# Fitting a minibinder to a Streptomyces STAS domain

How does a small helical protein cover a greasy surface while accommodating the polar groups around it? This site, on a STAS domain-containing protein from an unclassified Streptomyces, mixes methionine, phenylalanine and leucine side chains with serines and charged residues. Covering nonpolar groups is generally favorable, but crowding them, or burying a charge without a partner, is costly.

Target sequence: MTTPLTVAPVRHADGAAGLAVAGEIDLSNSHLLASALDSISGPVRLDLTGVTYLDSAGLSVLFTHAERLDVSATPLIAPVLRMSGLTDLLSRPT

Starting minibinder, 89 residues: SRKLREELIELLTELFEVMLENYAEKHGLYSKKEIDEYAKDFEEVLRKAPKEILITLVKIKKRMVREEFSDERAEEVLEKIEKVAEELQ

In silico complex, binder last:
């Protein structure tokens, strides 16, 4: 039985593509996030504020797509992403 | 070389752990076990990353340590990282 995870498209007022993720990301379900990201072209606003746990499988997906992502996360997860350097890889000035 | 790349990965992981430990102490987050688990997860990601990503991470970490995380251990690890990254390039 796979760990529950929801990945839902989000439409932003300015037309930007987005994904809202909720649950725990691990090896059993990280392919759902990867598949959703592969289905979208260009920049993606990735909302992880519903994510309570993220392992190496989840981190790997984020690093693979790093140049495309603008990530939001909770105070529990965000420092991990920042200390990894992922946040700065994602947040490029335009 | 492969040995320099592996050394860089180990050092970047150590720096991540030091920085996360400092953050955890200041904010009352993450147990030592959780920090160790995140460090192992981060190391696995780095092993799959191309050299270009590793070098970019060095630049990011250099800025973070000098501007945001002034800590003696972090600075010592960063110095080793800079030497290995220079040799790797």
């Amino acid at each position: 039985m796979t760990t529950p995870l929801t990945v839902a498209p989000v439409r932003h007022a300015d037309g930007a593509a987005g994904l809202a993720v909720a649950g725990e990301i691990d090896l059993s379900n990280s392919h759902l996030l990867a598949s959703a990201l592969d289905s979208i072209s260009g920049p993606v606003r990735l909302d992880l504020t519903g994510v309570t746990y993220l392992d190496s499988a989840g981190l790997s997906v984020l690093f693979t797509h790093a140049e495309r992502l603008d990530v939001s996360a909770t105070p529990l997860i965000a420092p991990v992403l920042r200390m990894s350097g992922l946040t700065d890889l994602l947040s490029r000035p335009t | 070389s492969r040995k320099l790349r592996e050394e860089l990965i180990e050092l970047l992981t150590e720096l991540f752990e030091v920085m996360l430990e400092n953050y955890a102490e200041k904010h009352g987050l993450y147990s030592k076990k959780e920090i160790d688990e995140y460090a192992k997860d981060f190391e696995e990601v780095l092993r799959k990353a191309p050299k270009e990503i590793l070098i970019t991470l060095v630049k990011i970490k250099k800025r973070m340590v000098r501007e945001e995380f002034s800590d003696e251990r972090a600075e010592e690890v960063l110095e080793k990282i800079e030497k290995v990254a220079e040799e790797l390039q």

Every structure and every effect on binding here comes from a computer model's assessment of the interface, not from measurement. Each mutant is made from the incumbent, the best design so far, and compared with it. Substitutions are always in the binder.

## The second and third helices

Should tyrosine 38 to leucine with valine 45 to methionine go into affinity maturation? In the binder's second helix, Tyr38 rests on the target's Val80, and Val45 on its Leu59, Ser60 and Phe63.

Prediction: No; the pair seems to undermine binding severely. The model finds no reliable placement for this mutant, so neither a lost ring nor a longer side chain can be singled out.

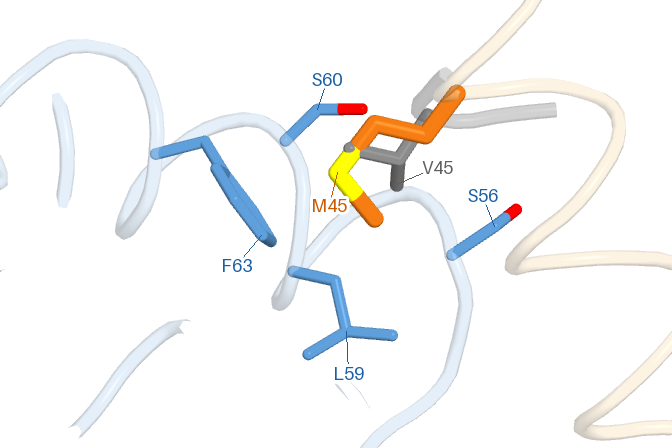
Valine 45 to methionine near the target's Ser56, Leu59, Ser60 and Phe63, with the old side chain gray, the new one orange and target residues blue. Here and below, any dashes link polar atoms that lie close in one sampled model; the text goes by what most predictions agree on, which may be fewer bonds.

Is a mutant with lysine 48 to glutamate, leucine 57 to phenylalanine and lysine 61 to valine expected to bind better or worse? Lys48 grazes the target's Ser60. In the third helix, Leu57 lies against the target's Phe63, Gly85 and Leu89, while Lys61 touches its Ser84 and hydrogen-bonds to its Met83 backbone.

Prediction: Much worse, with no dependable binding orientation. A rigid ring may fit poorly in the space leucine fills, though that is only an inference.

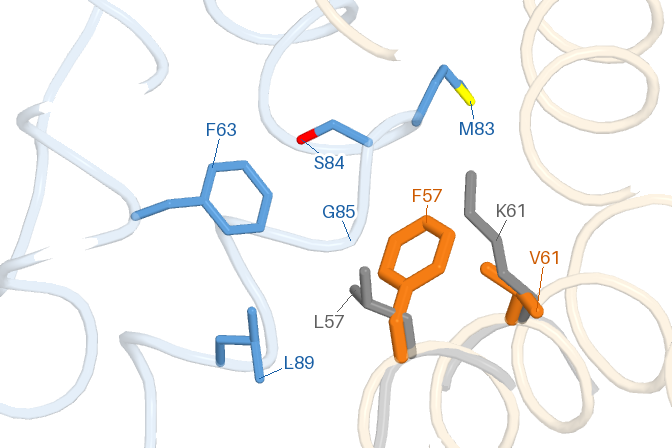
Leucine 57 to phenylalanine and lysine 61 to valine, overlaid on the earlier pose beside the target's Phe63, Met83, Ser84, Gly85 and Leu89.

Could valine 45 to alanine with methionine 64 to glutamine boost predicted binding? Val45 meets the target's Leu59, Ser60 and Phe63, and Met64 lies against its Arg82 and Met83.

Prediction: Yes, it likely does, and this mutant becomes the incumbent. Ala45 keeps all three neighbors, while the binder's Phe42 and Leu46 now also reach the target's Phe63. Gln64 hydrogen-bonds to the target's Asp88 and Arg82 backbone. Closer helix packing and an amide suited to a polar edge may both help.

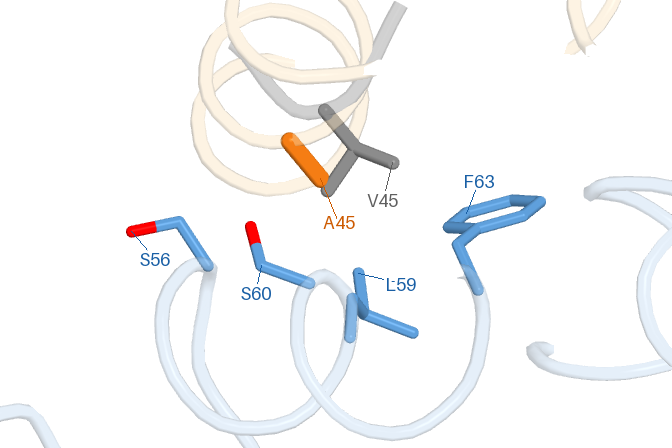
Valine 45 to alanine beside the target's Ser56, Leu59, Ser60 and Phe63.

Do isoleucine 53 to tyrosine, isoleucine 60 to methionine and arginine 63 to tyrosine reduce predicted affinity? Ile53 touches the target's Phe63, Ile60 covers its Asp88 and Leu89, and Arg63 forms a salt bridge with that aspartate.

Prediction: Yes, affinity seems to decrease. The new tyrosine at 53 keeps the ring contact and hydrogen-bonds to the target's Ser84 backbone, but positions 60 and 63 disengage. The binder's Leu57 also loses the target's Phe63 and Gly85. One added bond apparently cannot repay these losses.

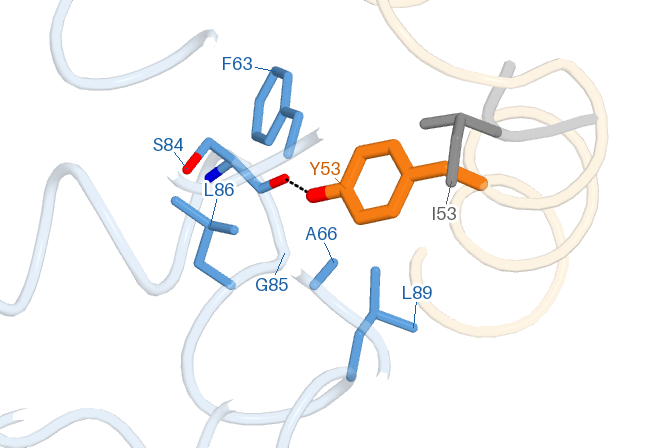
Isoleucine 53 to tyrosine among the target's Phe63, Ala66, Ser84, Gly85, Leu86 and Leu89.

Should aspartate 41 to serine, threonine 56 to lysine and lysine 61 to glutamine advance to affinity maturation? Asp41 sits against the target's Asp55 and Ser56, bonding to the serine's backbone. Thr56 touches the target's Leu89, and Lys61 bonds to its Met83 backbone.

Prediction: Yes; they seem to boost binding, and all join the incumbent. Ser41 preserves the contacts without placing a negative charge beside the target's Asp55. Lys56 keeps the leucine contact and adds a salt bridge to the target's Glu67, while Gln61 only brushes Met83. Better charge matching is a plausible explanation.

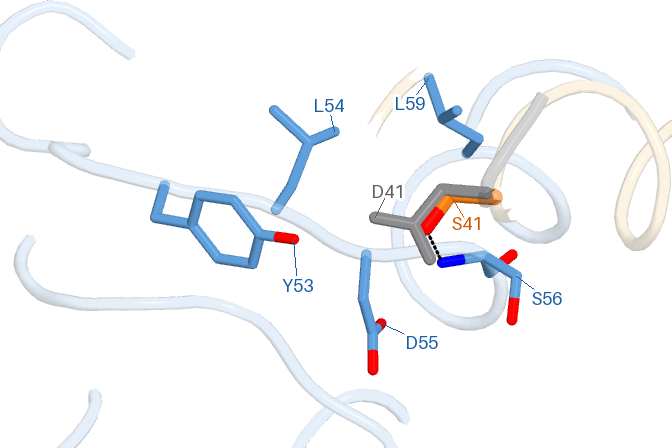
Aspartate 41 to serine near the target's Tyr53, Leu54, Asp55, Ser56 and Leu59.

## Around the target's Met83, Ser56 and Phe63

Would tyrosine 23 to glutamine, arginine 63 to lysine and phenylalanine 69 to methionine make predicted binding better or worse? Tyr23, in the first helix, covers the target's Pro79 and Met83. Phe69, in a loop, also touches that methionine, and Arg63 pairs with the target's Asp88.

Prediction: Worse; binding drops sharply. Gln23 retains only the methionine contact, and neither Lys63 nor Met69 holds on to the target. Removing two rings probably leaves its Met83 poorly enclosed.

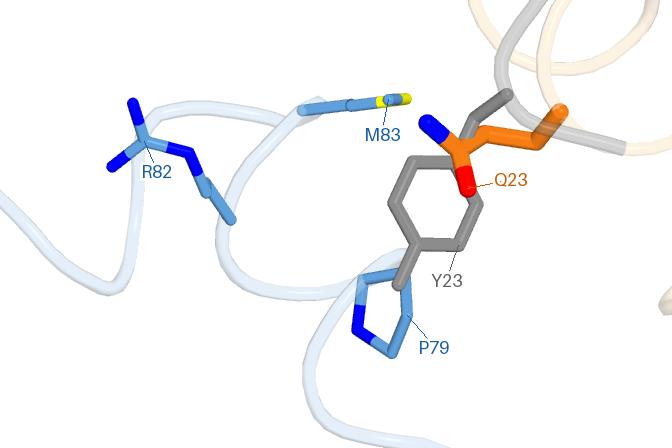
Tyrosine 23 to glutamine beside the target's Pro79, Arg82 and Met83.

Could phenylalanine 42 to histidine, glutamate 44 to isoleucine and alanine 45 to tryptophan strengthen modelled binding? Phe42 touches the target's Phe63 and Ser84, Glu44 hydrogen-bonds to its Ser56, and Ala45 nestles against its Leu59, Ser60 and Phe63.

Prediction: No, they likely reduce it. His42 keeps both neighbors, but Ile44 cannot make the hydrogen bond. The binder shifts, with Trp45 reaching the target's Phe63, Ala66 and Leu89 and bonding to the Phe63 backbone. The large ring seems to be accommodated at the expense of contacts around the target's Ser56.

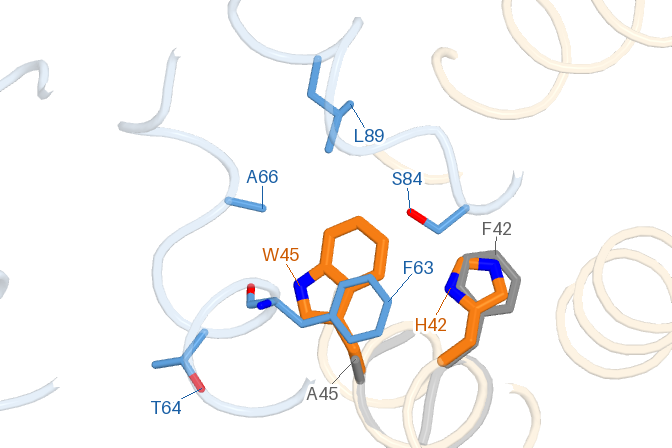
Alanine 45 to tryptophan and phenylalanine 42 to histidine near the target's Phe63, Thr64, Ala66, Ser84 and Leu89, with the old binder overlaid on the new pose.

Does combining leucine 20 to alanine, serine 41 to glycine and arginine 63 to glutamate reduce predicted affinity? Leu20 touches the target's Met83, Ser41 meets its Asp55 and Ser56, and Arg63 pairs with its Asp88.

Prediction: No, affinity seems steady, and the incumbent stays. Ala20 still reaches the methionine, Gly41 makes only glancing contact, and the salt bridge disappears. Gains around the target's Pro79 and Val80 may compensate. In this combination, at least, the bridge is dispensable.

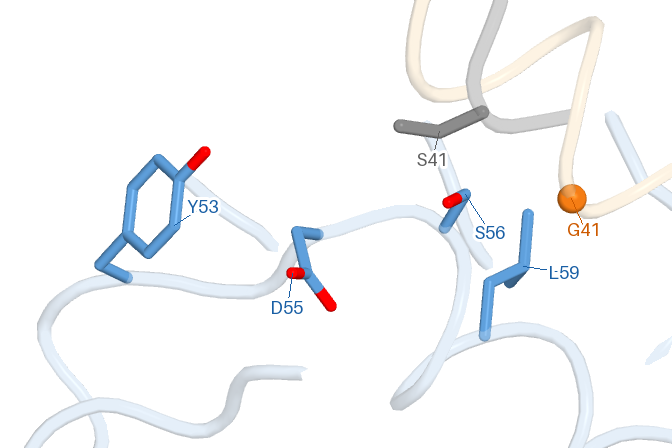
Serine 41 to glycine near the target's Tyr53, Asp55, Ser56 and Leu59.

Do alanine 45 to glycine and arginine 63 to lysine belong in affinity maturation? Ala45 contacts the target's Leu59, Ser60 and Phe63, and Arg63 its Asp88.

Prediction: No; they seem to undermine binding badly. Gly45 scarcely reaches the target's Phe63, and Lys63 makes no lasting contact despite its positive charge. Glycine removes a packing methyl group and tends to destabilize helices, either of which could matter.

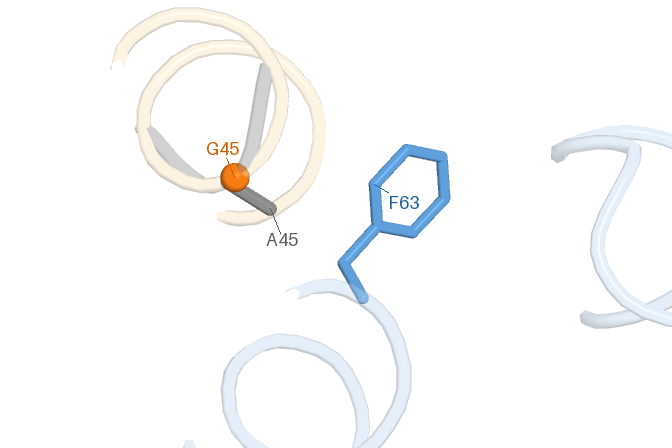
Alanine 45 to glycine beside the target's Phe63, with the old binder overlaid on the new pose.

Is a mutant with alanine 45 to isoleucine and leucine 46 to lysine expected to bind better or worse? Both original residues touch the target's Phe63, and Ala45 also meets its Leu59 and Ser60.

Prediction: Far worse. Ile45 keeps only the ring contact and Lys46 has no stable partner. The binder's Ser41 and Glu44 lose their hydrogen bonds to the target's Ser56, suggesting that branched bulk, a charge near the nonpolar patch, or both unseat the helix.

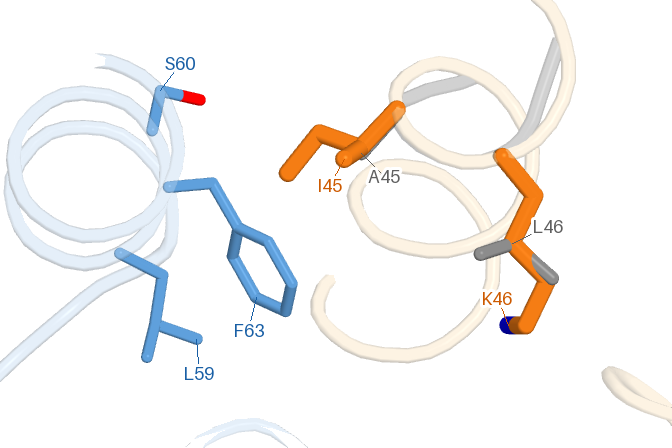
Alanine 45 to isoleucine and leucine 46 to lysine near the target's Leu59, Ser60 and Phe63, with the old binder overlaid on the new pose.

## The target's Val80 and the rim near Leu89

Could tyrosine 38 to threonine, leucine 57 to phenylalanine and glutamine 61 to phenylalanine boost predicted binding? Tyr38 now spans the target's Tyr53 and Val80. Leu57 contacts its Phe63, Gly85 and Leu89, and Gln61 skims its Met83.

Prediction: No, they likely reduce it greatly. No trustworthy complex emerges, as in the earlier mutant with Phe57. Crowding is possible, but so is a cost from losing the binder's Tyr38.

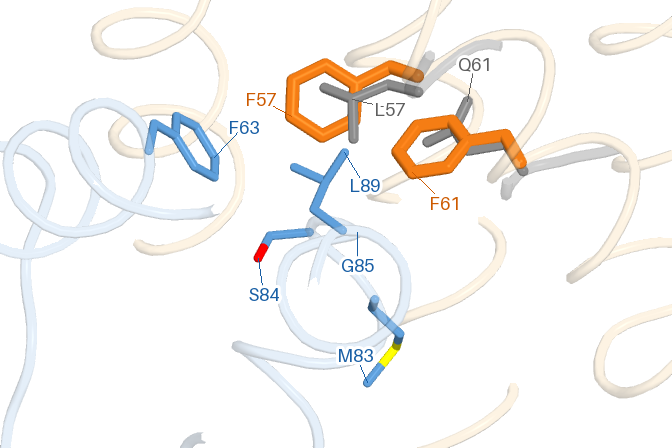
Leucine 57 to phenylalanine and glutamine 61 to phenylalanine near the target's Phe63, Met83, Ser84, Gly85 and Leu89.

Do tyrosine 38 to leucine, lysine 48 to serine and glutamine 64 to proline lower predicted affinity? Tyr38 touches the target's Tyr53 and Val80, Lys48 grazes its Ser60, and Gln64 bonds to its Arg82 backbone.

Prediction: Yes, affinity seems to fall steeply. Leu38 keeps the valine but loses the tyrosine, and Ser48 remains marginal. Pro64 gives up the hydrogen bond, only brushes the target's Asp88, and may distort the third helix.

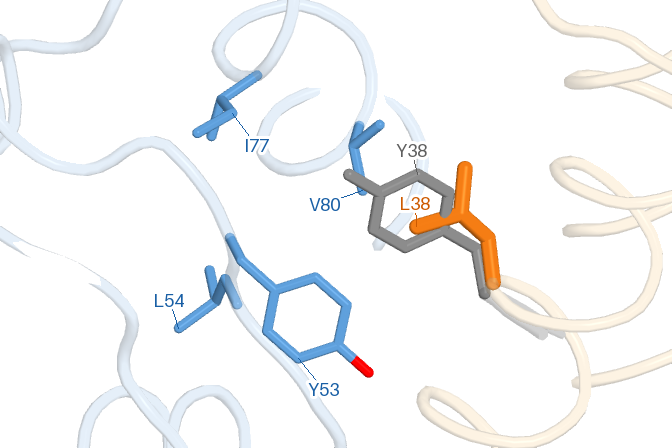
Tyrosine 38 to leucine among the target's Tyr53, Leu54, Ile77 and Val80.

Should tyrosine 30 to valine with isoleucine 60 to arginine enter affinity maturation? The loop residue Tyr30 lies on the target's Leu76 and Val80 and hydrogen-bonds to the leucine's backbone. Ile60 covers the target's Gly85, Asp88 and Leu89.

Prediction: No; binding seems to weaken. Arg60 forms salt bridges with the target's Glu67 and Asp88 but leaves its Leu89, and Val30 merely grazes its Pro79. Exposed ion pairs compete with water and may not offset the lost packing and backbone bond.

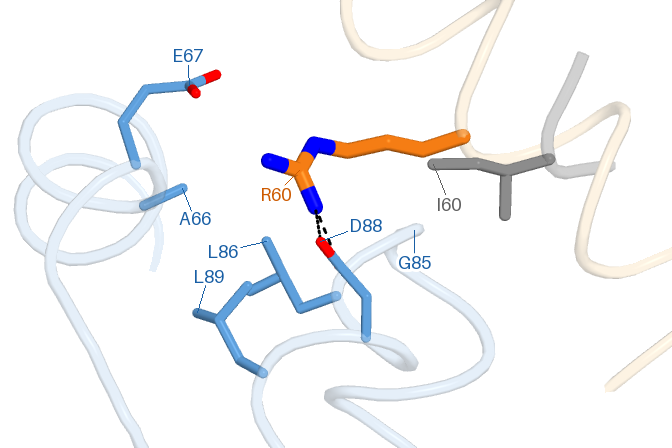
Isoleucine 60 to arginine near the target's Ala66, Glu67, Gly85, Leu86, Asp88 and Leu89.

Does alanine 49 to leucine make predicted binding better or worse? Ala49, in the loop after the second helix, has no consistent contact with the target.

Prediction: Better; binding improves, and this mutant becomes the incumbent. Leu49 reaches the target's Phe63 as the binder's Leu46 loses contact with it. This lone substitution earns the credit, probably because it covers the ring more effectively.

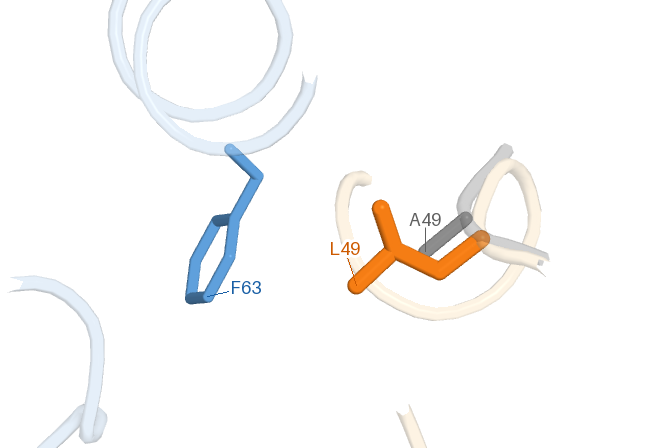
Alanine 49 to leucine beside the target's Phe63.

Could glutamate 44 to asparagine, leucine 57 to methionine and isoleucine 60 to leucine strengthen modelled binding? Glu44 bonds to the target's Ser56. Leu57 and Ile60 share its Gly85 and Leu89, with Leu57 also touching Phe63 and Ile60 touching Asp88.

Prediction: No, they likely weaken it greatly. The shorter Asn44 loses its partner, Met57 lies on the target's Leu86 and Leu89, and Leu60 keeps only Gly85. The binder's Arg63 also loses its salt bridge. Shape seems to matter even among similarly greasy side chains.

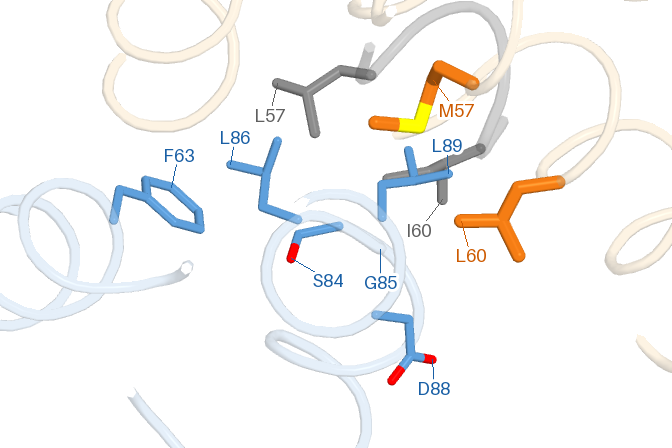
Leucine 57 to methionine and isoleucine 60 to leucine near the target's Phe63, Ser84, Gly85, Leu86, Asp88 and Leu89.

## The first helix and neighboring contacts

Do leucine 20 to isoleucine and arginine 63 to tyrosine reduce predicted affinity? Leu20 rests on the target's Met83, and Arg63 pairs with its Asp88.

Prediction: Yes, affinity seems to decrease markedly. Ile20 keeps its contact, while Tyr63 finds none. Since an earlier mutant tolerates losing this salt bridge, the contacts do not explain so large a drop.

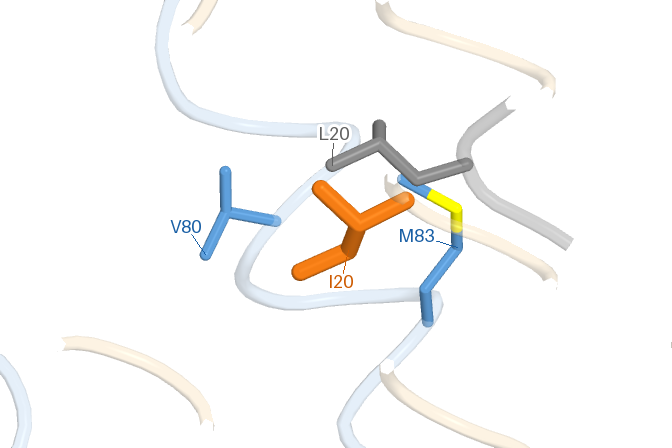
Leucine 20 to isoleucine beside the target's Val80 and Met83.

Should leucine 20 to methionine, glutamate 37 to arginine and isoleucine 53 to methionine go into affinity maturation? Leu20 touches the target's Met83, Glu37 has no regular partner, and Ile53 skims the target's Glu67 and Leu89.

Prediction: Yes; they seem to boost binding, and all enter the incumbent. Met20 spans the target's Val80 and Met83, Arg37 lies against and hydrogen-bonds to its Tyr53, and Met53 settles on its Leu89. The binder's Tyr38 also engages the target's Tyr53 and Leu54. Long, flexible side chains plausibly extend coverage, though their shares cannot be separated.

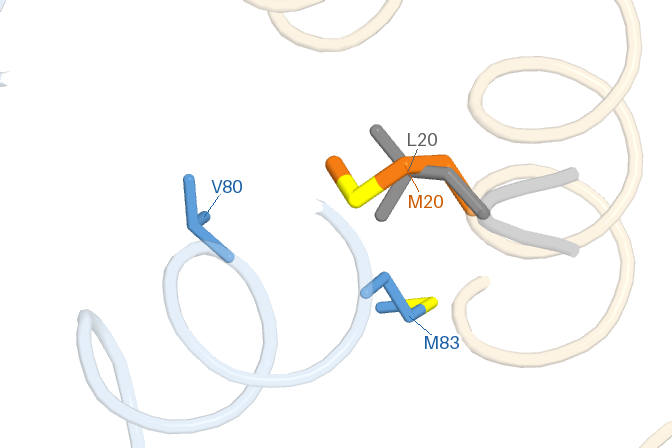
Leucine 20 to methionine beside the target's Val80 and Met83.

Is a mutant with tyrosine 30 to arginine, lysine 48 to methionine and leucine 57 to proline expected to bind better or worse? Tyr30 bonds to the target's Leu76 backbone and covers its Pro79 and Val80. Lys48 grazes the target's Ser60, and Leu57 meets its Phe63, Gly85 and Leu89.

Prediction: Much worse, and the model cannot settle on a complex. Proline may disrupt the third helix, while arginine brings charge to a largely nonpolar patch.

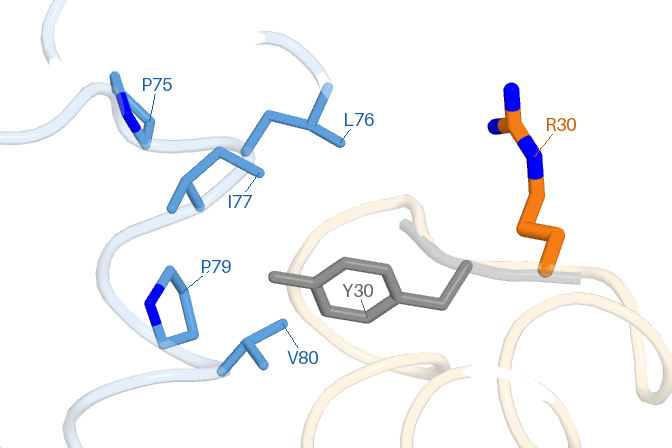
Tyrosine 30 to arginine, overlaid on the earlier pose near the target's Pro75, Leu76, Ile77, Pro79 and Val80.

Could phenylalanine 16 to histidine, alanine 45 to isoleucine and phenylalanine 69 to leucine boost predicted binding? Phe16 touches the target's Met83 and Ser84, Ala45 its Phe63, and Phe69 its Met83.

Prediction: No, they likely reduce it substantially. His16 keeps both neighbors and bonds to the methionine's backbone, and Ile45 adds the target's Leu59, but Leu69 disengages. Packing also disappears at binder positions 20, 38 and 60, suggesting local gains at the cost of overall fit.

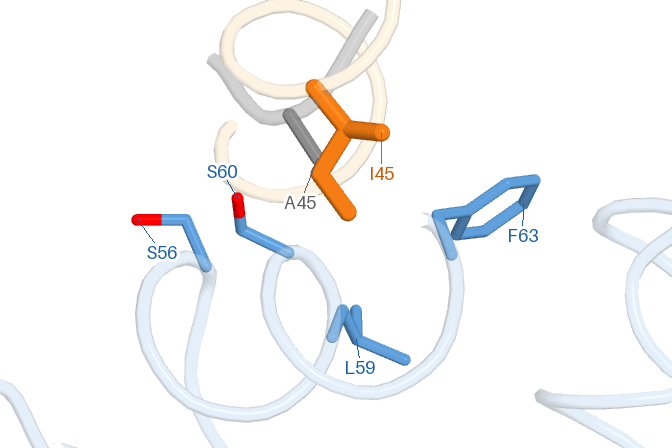
Alanine 45 to isoleucine near the target's Ser56, Leu59, Ser60 and Phe63.

## What this target wants from a binder

The best design overall carries Met20, Arg37, Ser41, Ala45, Leu49, Met53, Lys56, Gln61 and Gln64. It has a confidently modelled interface and is predicted to bind far better than the starting design.

Final sequence: SRKLREELIELLTELFEVMMENYAEKHGLYSKKEIDRYAKSFEEALRKLPKEMLIKLVKIQKRQVREEFSDERAEEVLEKIEKVAEELQ

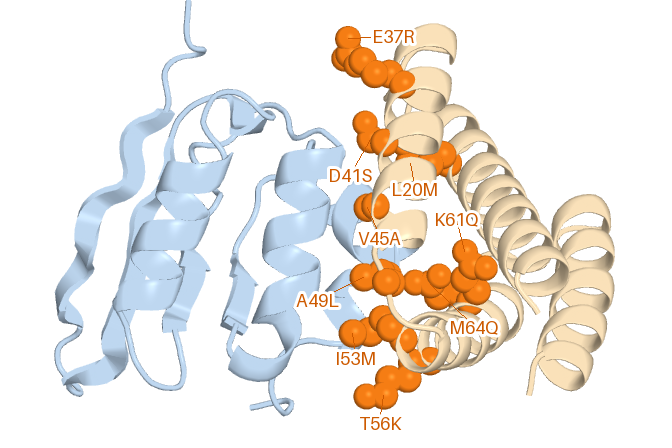
The whole final complex, with the target pale blue, the binder pale orange and side chains that differ from the start as orange spheres.

The predictions favor enclosing the target's Met83 with rings and flexible nonpolar side chains, here the binder's Phe16, Met19, Met20, Tyr23 and Phe69. Tyrosines at binder positions 30 and 38 cover the target's Val80, and the first also bonds to its Leu76 backbone. The target's Phe63 suits a small alanine at binder position 45 with leucines at 49 and 57, while the binder's Met53, Leu57 and Ile60 cover the target's Leu89.

At the edges, the favored binder has a small neutral Ser41 beside the target's Asp55, Glu44 bonding to its Ser56, Arg37 on its Tyr53, and Gln64 and Glu68 engaging its Arg82. The binder's Arg63 pairs with the target's Asp88, although one mutant does about as well without it. The salt bridge from the binder's Lys56 does not persist in the final model.

The predictions disfavor bulk or glycine at binder position 45, replacing Leu57 or Ile60, removing the interface rings, putting proline in the third helix, and trading nonpolar packing for added polar bonds. These lessons are inferences from grouped substitutions, and only the predicted gain from Leu49 is isolated.